The binder covered a largely helical surface of an excisionase family DNA binding protein from Kineococcus xinjiangensis, where leucines and other nonpolar side chains lay among polar and charged residues. The effects on binding described here, like the structures behind them, were computed rather than measured.

Target sequence: MVGMTRHLDALFDCYGPHLTINDLMAILGVSRATAYKLVQHGEVPAYRVGSSWLILRDEVREHLAAGSNQTGGQPALGEGDSDPA

Starting nanobody (VHH): QVQLQESGGGLVQAGGSLRLSCAASGTTYSITHMGWYRQAPGKEREFVATISYGGSALYADSVKGRFTISRDNAKNTVYLQMNSLKPEDTAVYYCAVLEIYRVGGFVVNEYWGQGTQVTVSS

Here is the predicted structure of the unmutated complex.
């Protein structure tokens, strides 16, 4: 049990187990078109179910957590990422 | 480096109101989420409310209908209007902000304020 709650974790706990495209837009701060592109290109974890997308909250949370400054999972800030993340 | 400055805490009678503010400065990227958390004596820090850049708000069940989160993007400031305060709302209230952006993979930057004390007396 960590001594402080990460804002990222608390944010995701407010959502149900499935995310809508609108939820992704709000979480990621992107347009609807960009949200669809991210799922279509596999840059956000999602599953194709018929003509729609199944987006699992906990898989998106884990995907973002890998780039968090709270776990040492991201490169040093300030110069951008010159190597793959 | 993002710096956060909370204000608006204090002592208030039960049933009263307070308005918390948190101003973010030193921002390199747009702040995608701003939120409020609280920690009562002897308890773990808990989520209170969060608001996205576009104004979508989420609340803990314990504060729904009594607390309202809002933000002013021009001032890079988040507010928490706390009405109908109860002694159990007594805690240190923390502001937190989140930046999420892509440079290949996703980068997630999280920053916390130092906290402001809210005390609700009966």
């Amino acid at each position: 049990m960590v001594g402080m709650t990460r804002h990222l974790d608390a944010l995701f706990d407010c959502y149900g187990p499935h995310l809508t495209i609108n939820d992704l837009m709000a979480i990621l701060g992107v347009s609807r078109a960009t949200a669809y592109k991210l799922v279509q290109h596999g840059e956000v974890p999602a599953y194709r179910v018929g003509s729609s997308w199944l987006i699992l909250r906990d898989e998106v949370r884990e995907h973002l957590a890998a780039g968090s400054n709270q776990t040492g999972g991201q490169p040093a800030l300030g110069e951008g990422d010159s190597d793959p993340a | 480096q993002v710096q956060l400055q909370e204000s608006g805490g204090g002592l208030v009678q039960a049933g009263g109101s307070l308005r918390l503010s948190c101003a973010a400065s030193g921002t390199t990227y747009s702040i995608t989420h701003m939120g409020w958390y609280r920690q009562a004596p002897g308890k773990e820090r808990e989520f209170v409310a969060t608001i996205s850049y576009g104004g979508s708000a989420l609340y803990a069940d314990s504060v729904k209908g009594r607390f309202t989160i809002s933000r002013d993007n021009a001032k890079n400031t988040v507010y928490l209007q706390m009405n109908s305060l109860k002694p159990e709302d007594t805690a240190v209230y923390y502001c937190a902000v989140l930046e999420i952006y892509r440079v290949g993979g996703f980068v997630v930057n999280e920053y916390w304020g130092q906290g402001t004390q809210v005390t609700v007396s009966s």

Residues are numbered sequentially along each chain, not by an antibody scheme. In the starting binder's CDR3, F106 lay against a hydrophobic patch of target L28, L38, V44, H63 and L64, and R102 formed a salt bridge with target E43. Binder V108 and E110 hydrogen-bonded to the target backbone. CDR1 residue H33 met target L11 and I27, while framework Y37 and W112 rested against target H7.

## Step 1: positions 35, 100 and 106

The first step mutated G to Y at position 35 in CDR1 and, in CDR3, I to F at position 100 and F to S at position 106. Predicted affinity decreased sharply, and the starting design remained the current lead. The variant could not be placed reliably on the target. Small, polar serine probably could not cover the patch beneath binder F106, although the added aromatic rings may also have interfered.

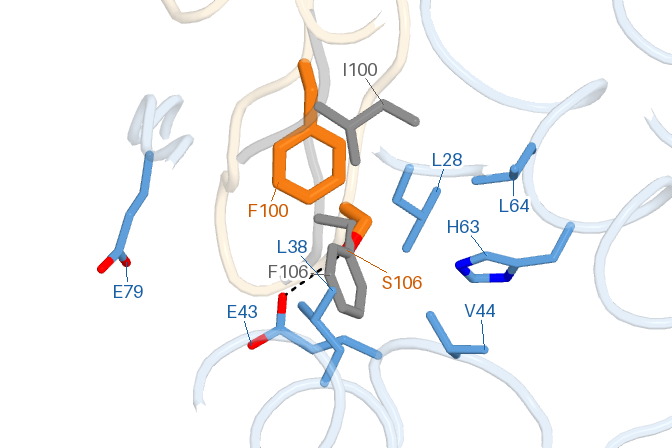
Binder F to S at position 106 and I to F at position 100 near target L28, L38 and L64, with old side chains gray, new ones orange and target residues blue. These views use one predicted model apiece and draw its polar contacts as dashes; the text goes by what most predictions agree on, which may be fewer bonds.

## Step 2: positions 35, 98 and 100

Combining G to F at position 35, L to K at position 98 and I to W at position 100 was predicted to weaken binding greatly. No dependable complex emerged. CDR3 residue L98 had touched target L8, so lysine may have brought a charge into nonpolar surroundings, while the larger rings may have lacked room.

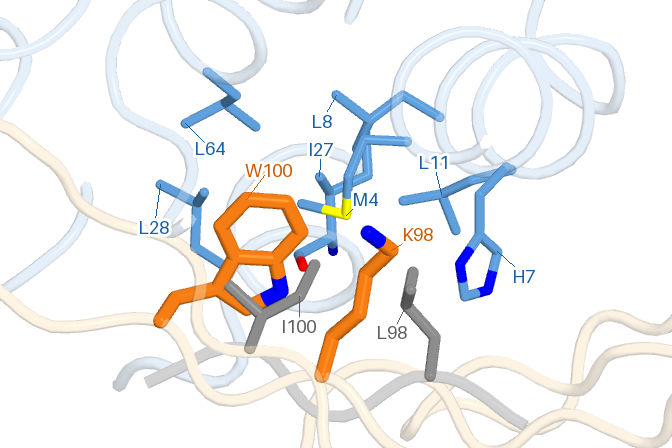
Binder I to W at position 100 and L to K at position 98, with target L8, L11 and L64.

## Step 3: positions 104, 106 and 111

CDR3 received G to L at position 104, F to R at position 106 and Y to H at position 111. The set was expected to hurt badly and was dropped. Its binding geometry was uncertain, but exchanging a phenyl ring for charged arginine at the hydrophobic patch was a plausible cause.

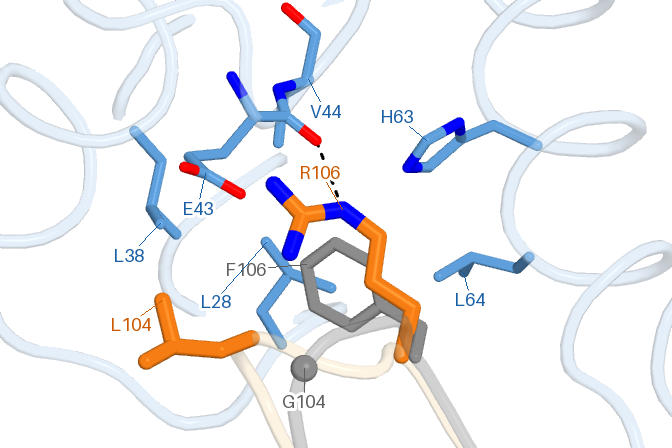
Binder F to R at position 106 and G to L at position 104, with target L38, E43 and V44.

## Step 4: positions 58 and 103

With L to P at position 58 in CDR2 and V to G at position 103 in CDR3, predicted affinity was essentially unchanged, and neither mutation was kept. Proline preserved leucine's contact with target C14, and binder position 103 had no lasting partner before or after.

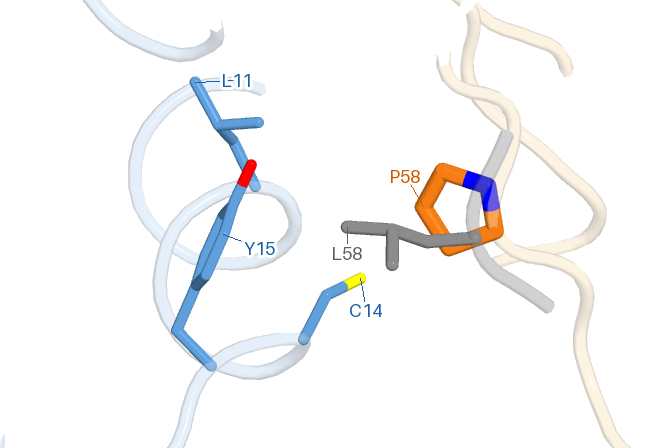
Binder L to P at position 58, with target L11, C14 and Y15.

## Step 5: positions 35, 58 and 109

Mutating G to M at position 35, L to H at position 58 and N to H at position 109 was predicted to strengthen binding greatly, and this variant became the current lead. Where glycine had only grazed target H7, methionine lay against both H7 and L11, apparently filling a gap. Binder H58 retained target C14 and reached Y15, making a hydrogen bond that a leucine side chain cannot form. In CDR3, H109 settled against target N69.

The binder also shifted: its L98 reached target L11, its Y111 backbone bonded to target H7, and its H33 lost a hydrogen bond to target A26. No single mutation could be credited.

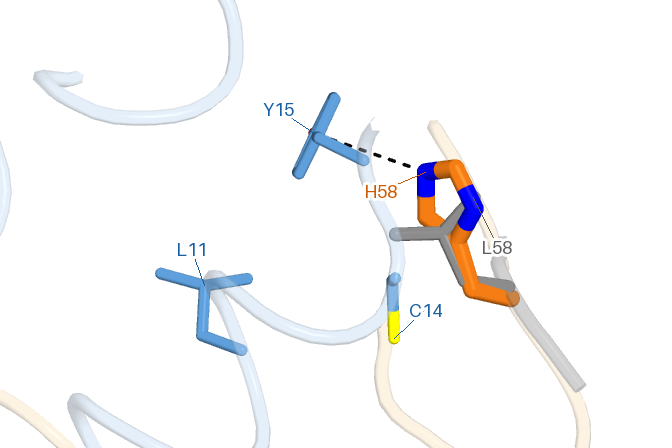
Binder L to H at position 58, with target L11, C14 and Y15.

## Step 6: positions 58 and 102

Predicted affinity decreased steeply after H to G at position 58 and R to I at position 102. The model gave no trustworthy arrangement. Glycine presumably gave up the contacts with target C14 and Y15, and uncharged isoleucine could not sustain the salt bridge to target E43.

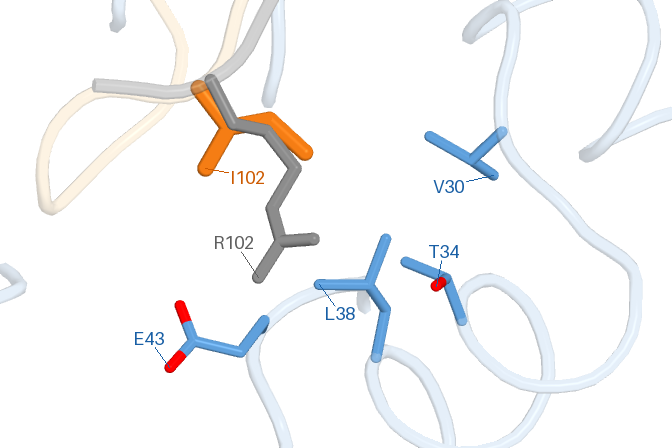
Binder R to I at position 102, with target T34, L38 and E43.

## Step 7: positions 106 and 107

The pair F to M at position 106 and V to T at position 107 was expected to hurt severely, and the new contacts could not be established. Binder V107 had only skimmed target G67, so the lost ring seemed the likelier cause. Hydrophobicity alone may not have sufficed at position 106.

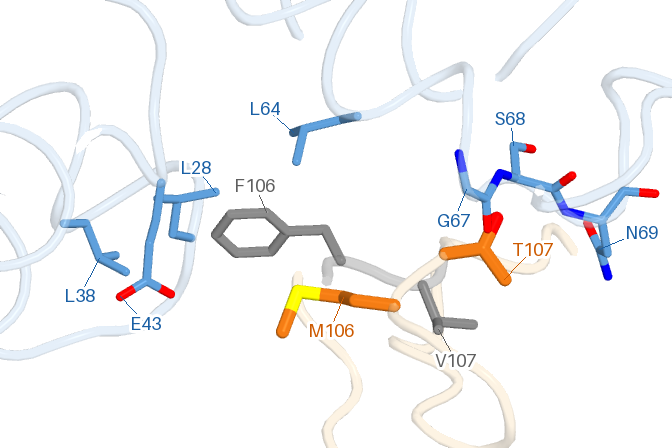
Binder F to M at position 106 and V to T at position 107, overlaid on the earlier design's pose near target L28, L64 and G67.

## Step 8: positions 58 and 109

Changing H to P at position 58 and H to N at position 109 was predicted to weaken binding substantially. Proline still touched target C14 but lost Y15 and its hydrogen bond, while asparagine hardly reached target N69. Binder L98 also lost target H7 and L11, though H33 regained its bond to target A26. Proline had seemed harmless in step 4, perhaps because the leucine it replaced had no Y15 interaction to lose.

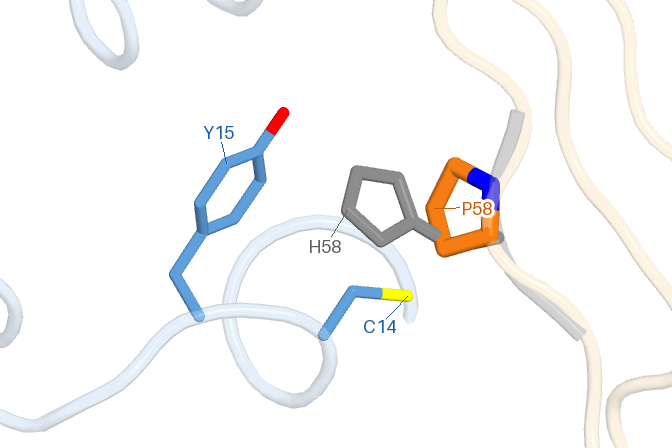
Binder H to P at position 58, with target C14 and Y15.

## Step 9: positions 100 and 104

Together, I to M at position 100 and G to A at position 104 produced a large decrease in predicted affinity. Binder I100 had rested on target L64, and G104 had brushed target E43. With no reliable structure for the variant, the contacts did not explain why such modest changes cost so much.

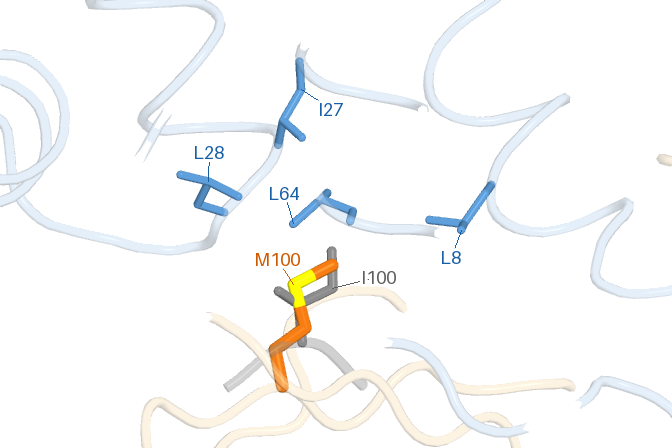
Binder I to M at position 100, with target L8, I27, L28 and L64.

## Step 10: positions 98, 102 and 106

This step introduced L to Y at position 98, R to Y at position 102 and F to L at position 106. Binding was predicted to weaken greatly, and the binder's placement was unresolved. Tyrosine may have crowded the site of binder L98 against target H7, L8 and L11. The variant also lacked the charge facing target E43 and the ring covering the hydrophobic patch.

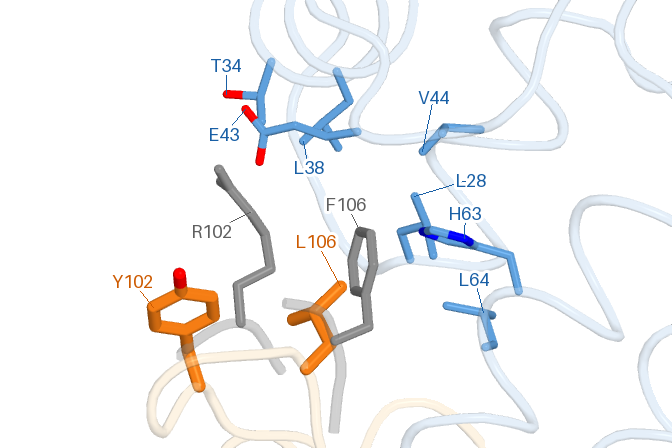
Binder F to L at position 106 and R to Y at position 102, superimposed on the earlier design's pose near target L38, E43 and V44.

## Step 11: positions 107, 108 and 110

The mutations V to I at position 107, V to S at position 108 and E to L at position 110 were expected to hurt considerably. No well-defined complex resulted. Serine probably offered too little nonpolar surface to target L64, and leucine could not reproduce glutamate's hydrogen bonds to the backbone of target H7 and L8.

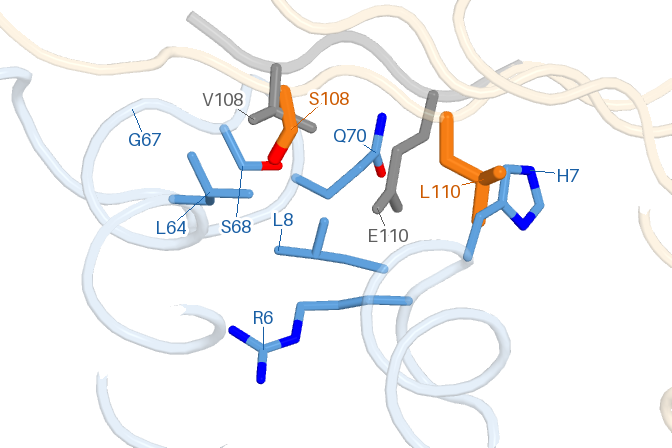
Binder V to S at position 108 and E to L at position 110, overlaid on the earlier design's pose near target H7, L8 and L64.

## Step 12: positions 35 and 56

Predicted affinity increased with M to L at position 35 and S to T at position 56, and both passed into the current lead. In CDR2, threonine made fuller contact with target A26, plausibly through its extra methyl group. Binder L35 kept target H7 but no longer reached L11, so its contribution was unclear.

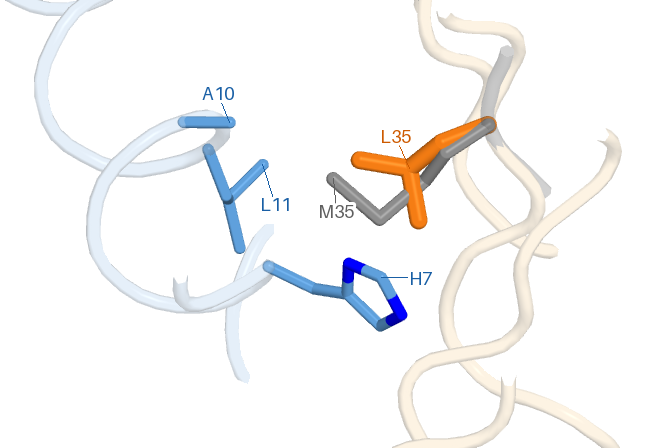
Binder M to L at position 35, with target H7, A10 and L11.

## Step 13: positions 56, 58 and 103

A variant with T to S at position 56, H to P at position 58 and V to G at position 103 was predicted to bind far more weakly. Serine let go of target A26, and proline again lost target Y15. The binder shifted, bringing its V108 onto target L8 but separating its Y37, F47 and E110 from target A10, C14 and R6, respectively. This suggested that CDR2 helped seat the wider interface.

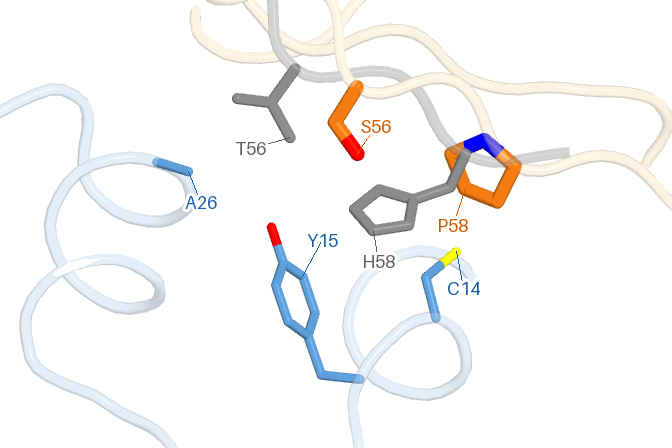
Binder H to P at position 58 and T to S at position 56, with target C14, Y15 and A26.

## Step 14: positions 32, 103 and 109

Mutating T to N at position 32 in CDR1, V to G at position 103 and H to D at position 109 was expected to hurt greatly. Threonine had only brushed the target, whereas asparagine hydrogen-bonded to the backbone of target A26 and I27. Binder I100 and Y101 also gained nonpolar contacts. However, binder D109 had no stable partner, R102 lost target L38 and the E43 salt bridge, and F106 lost target V44. These losses apparently outweighed the gains.

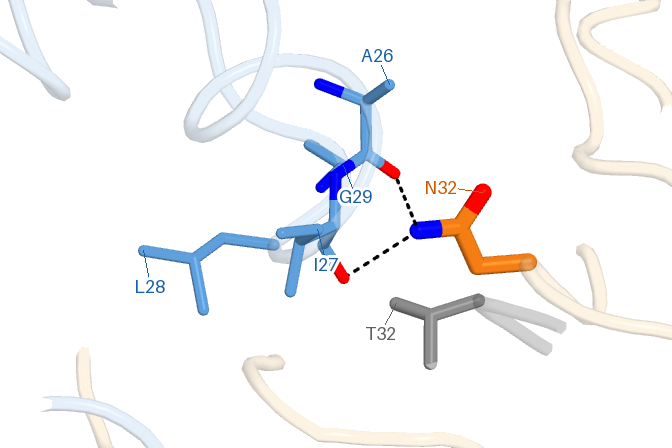
Binder T to N at position 32, with target A26, I27, L28 and G29.

## Step 15: positions 100 and 106

After I to Q at position 100 and F to G at position 106, predicted affinity decreased sharply. The variant had no credible modelled position. Both original side chains had touched target L64, and a polar amide and a glycine were probably poor cover for that nonpolar surface.

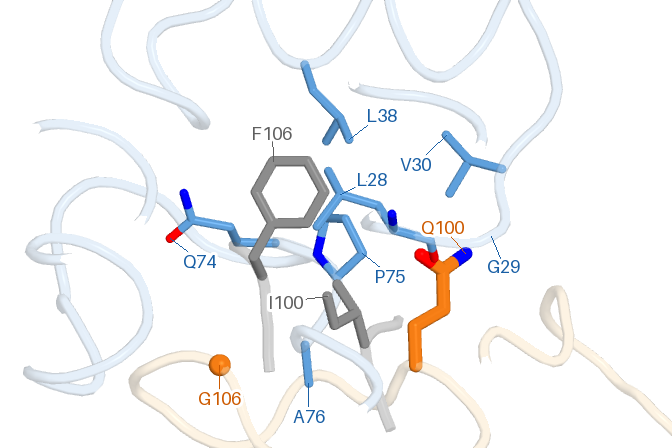
Binder F to G at position 106 and I to Q at position 100, with target L28, V30 and L38.

## Step 16: positions 99, 103 and 109

In CDR3, E to Q at position 99, V to R at position 103 and H to N at position 109 were together expected to help, and were kept. Binder position 99 remained without a regular partner, R103 only grazed target D81, and N109 traded a glancing contact with target N69 for one with G73. The binder shifted, and its E110 gained a salt bridge to target R6. That bridge, or a more positive loop near acidic target residues, may have accounted for the gain.

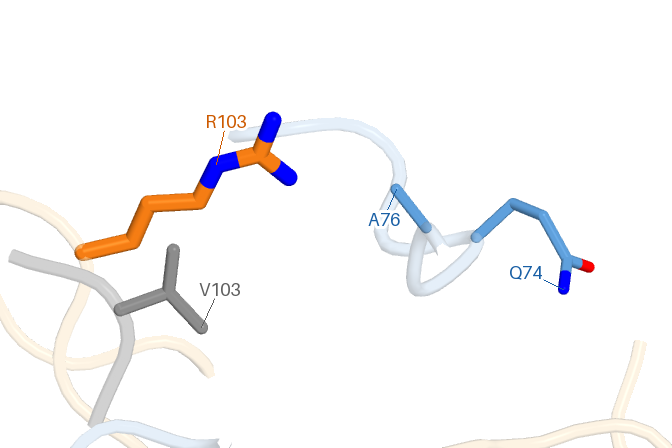
Binder V to R at position 103, with target Q74 and A76.

## The resulting design

Step 16 gave the best design overall, with a confidently modelled interface and far higher predicted affinity than the start. It carried L35, T56, H58, Q99 and R103, with position 109 back at its original asparagine.

Final sequence: QVQLQESGGGLVQAGGSLRLSCAASGTTYSITHMLWYRQAPGKEREFVATISYGGTAHYADSVKGRFTISRDNAKNTVYLQMNSLKPEDTAVYYCAVLQIYRRGGFVVNEYWGQGTQVTVSS

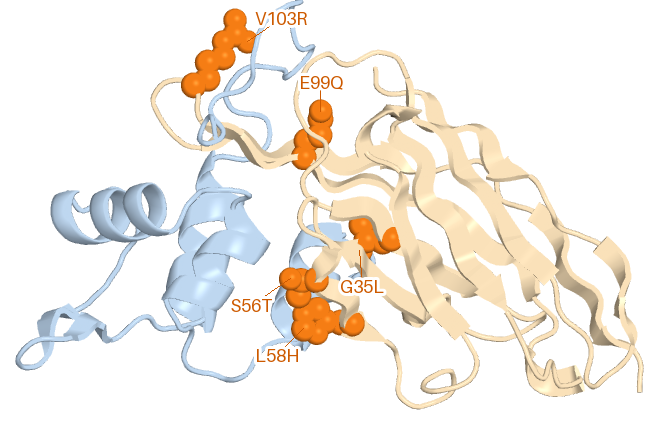
The whole final complex, with the target pale blue, the binder pale orange and side chains that differ from the start as orange spheres.

## What the predictions favored

The predictions favored phenylalanine at binder position 106 on the patch around target L38 and L64, with R102 paired to target E43 and aliphatic side chains at binder positions 98, 100 and 108. Around target H7, they favored leucine or methionine at binder position 35, alongside aromatic Y37 and W112 and the hydrogen-bonding carboxylate of E110. In CDR2, they preferred T56 against target A26 and H58 against target C14 and Y15, although the final model lacked the Y15 hydrogen bond.

The predictions argued against replacing binder F106, I100 or R102, putting an aromatic ring at position 35, or exchanging H58 for proline or glycine. Because every step combined mutations, each of these preferences remained an inference.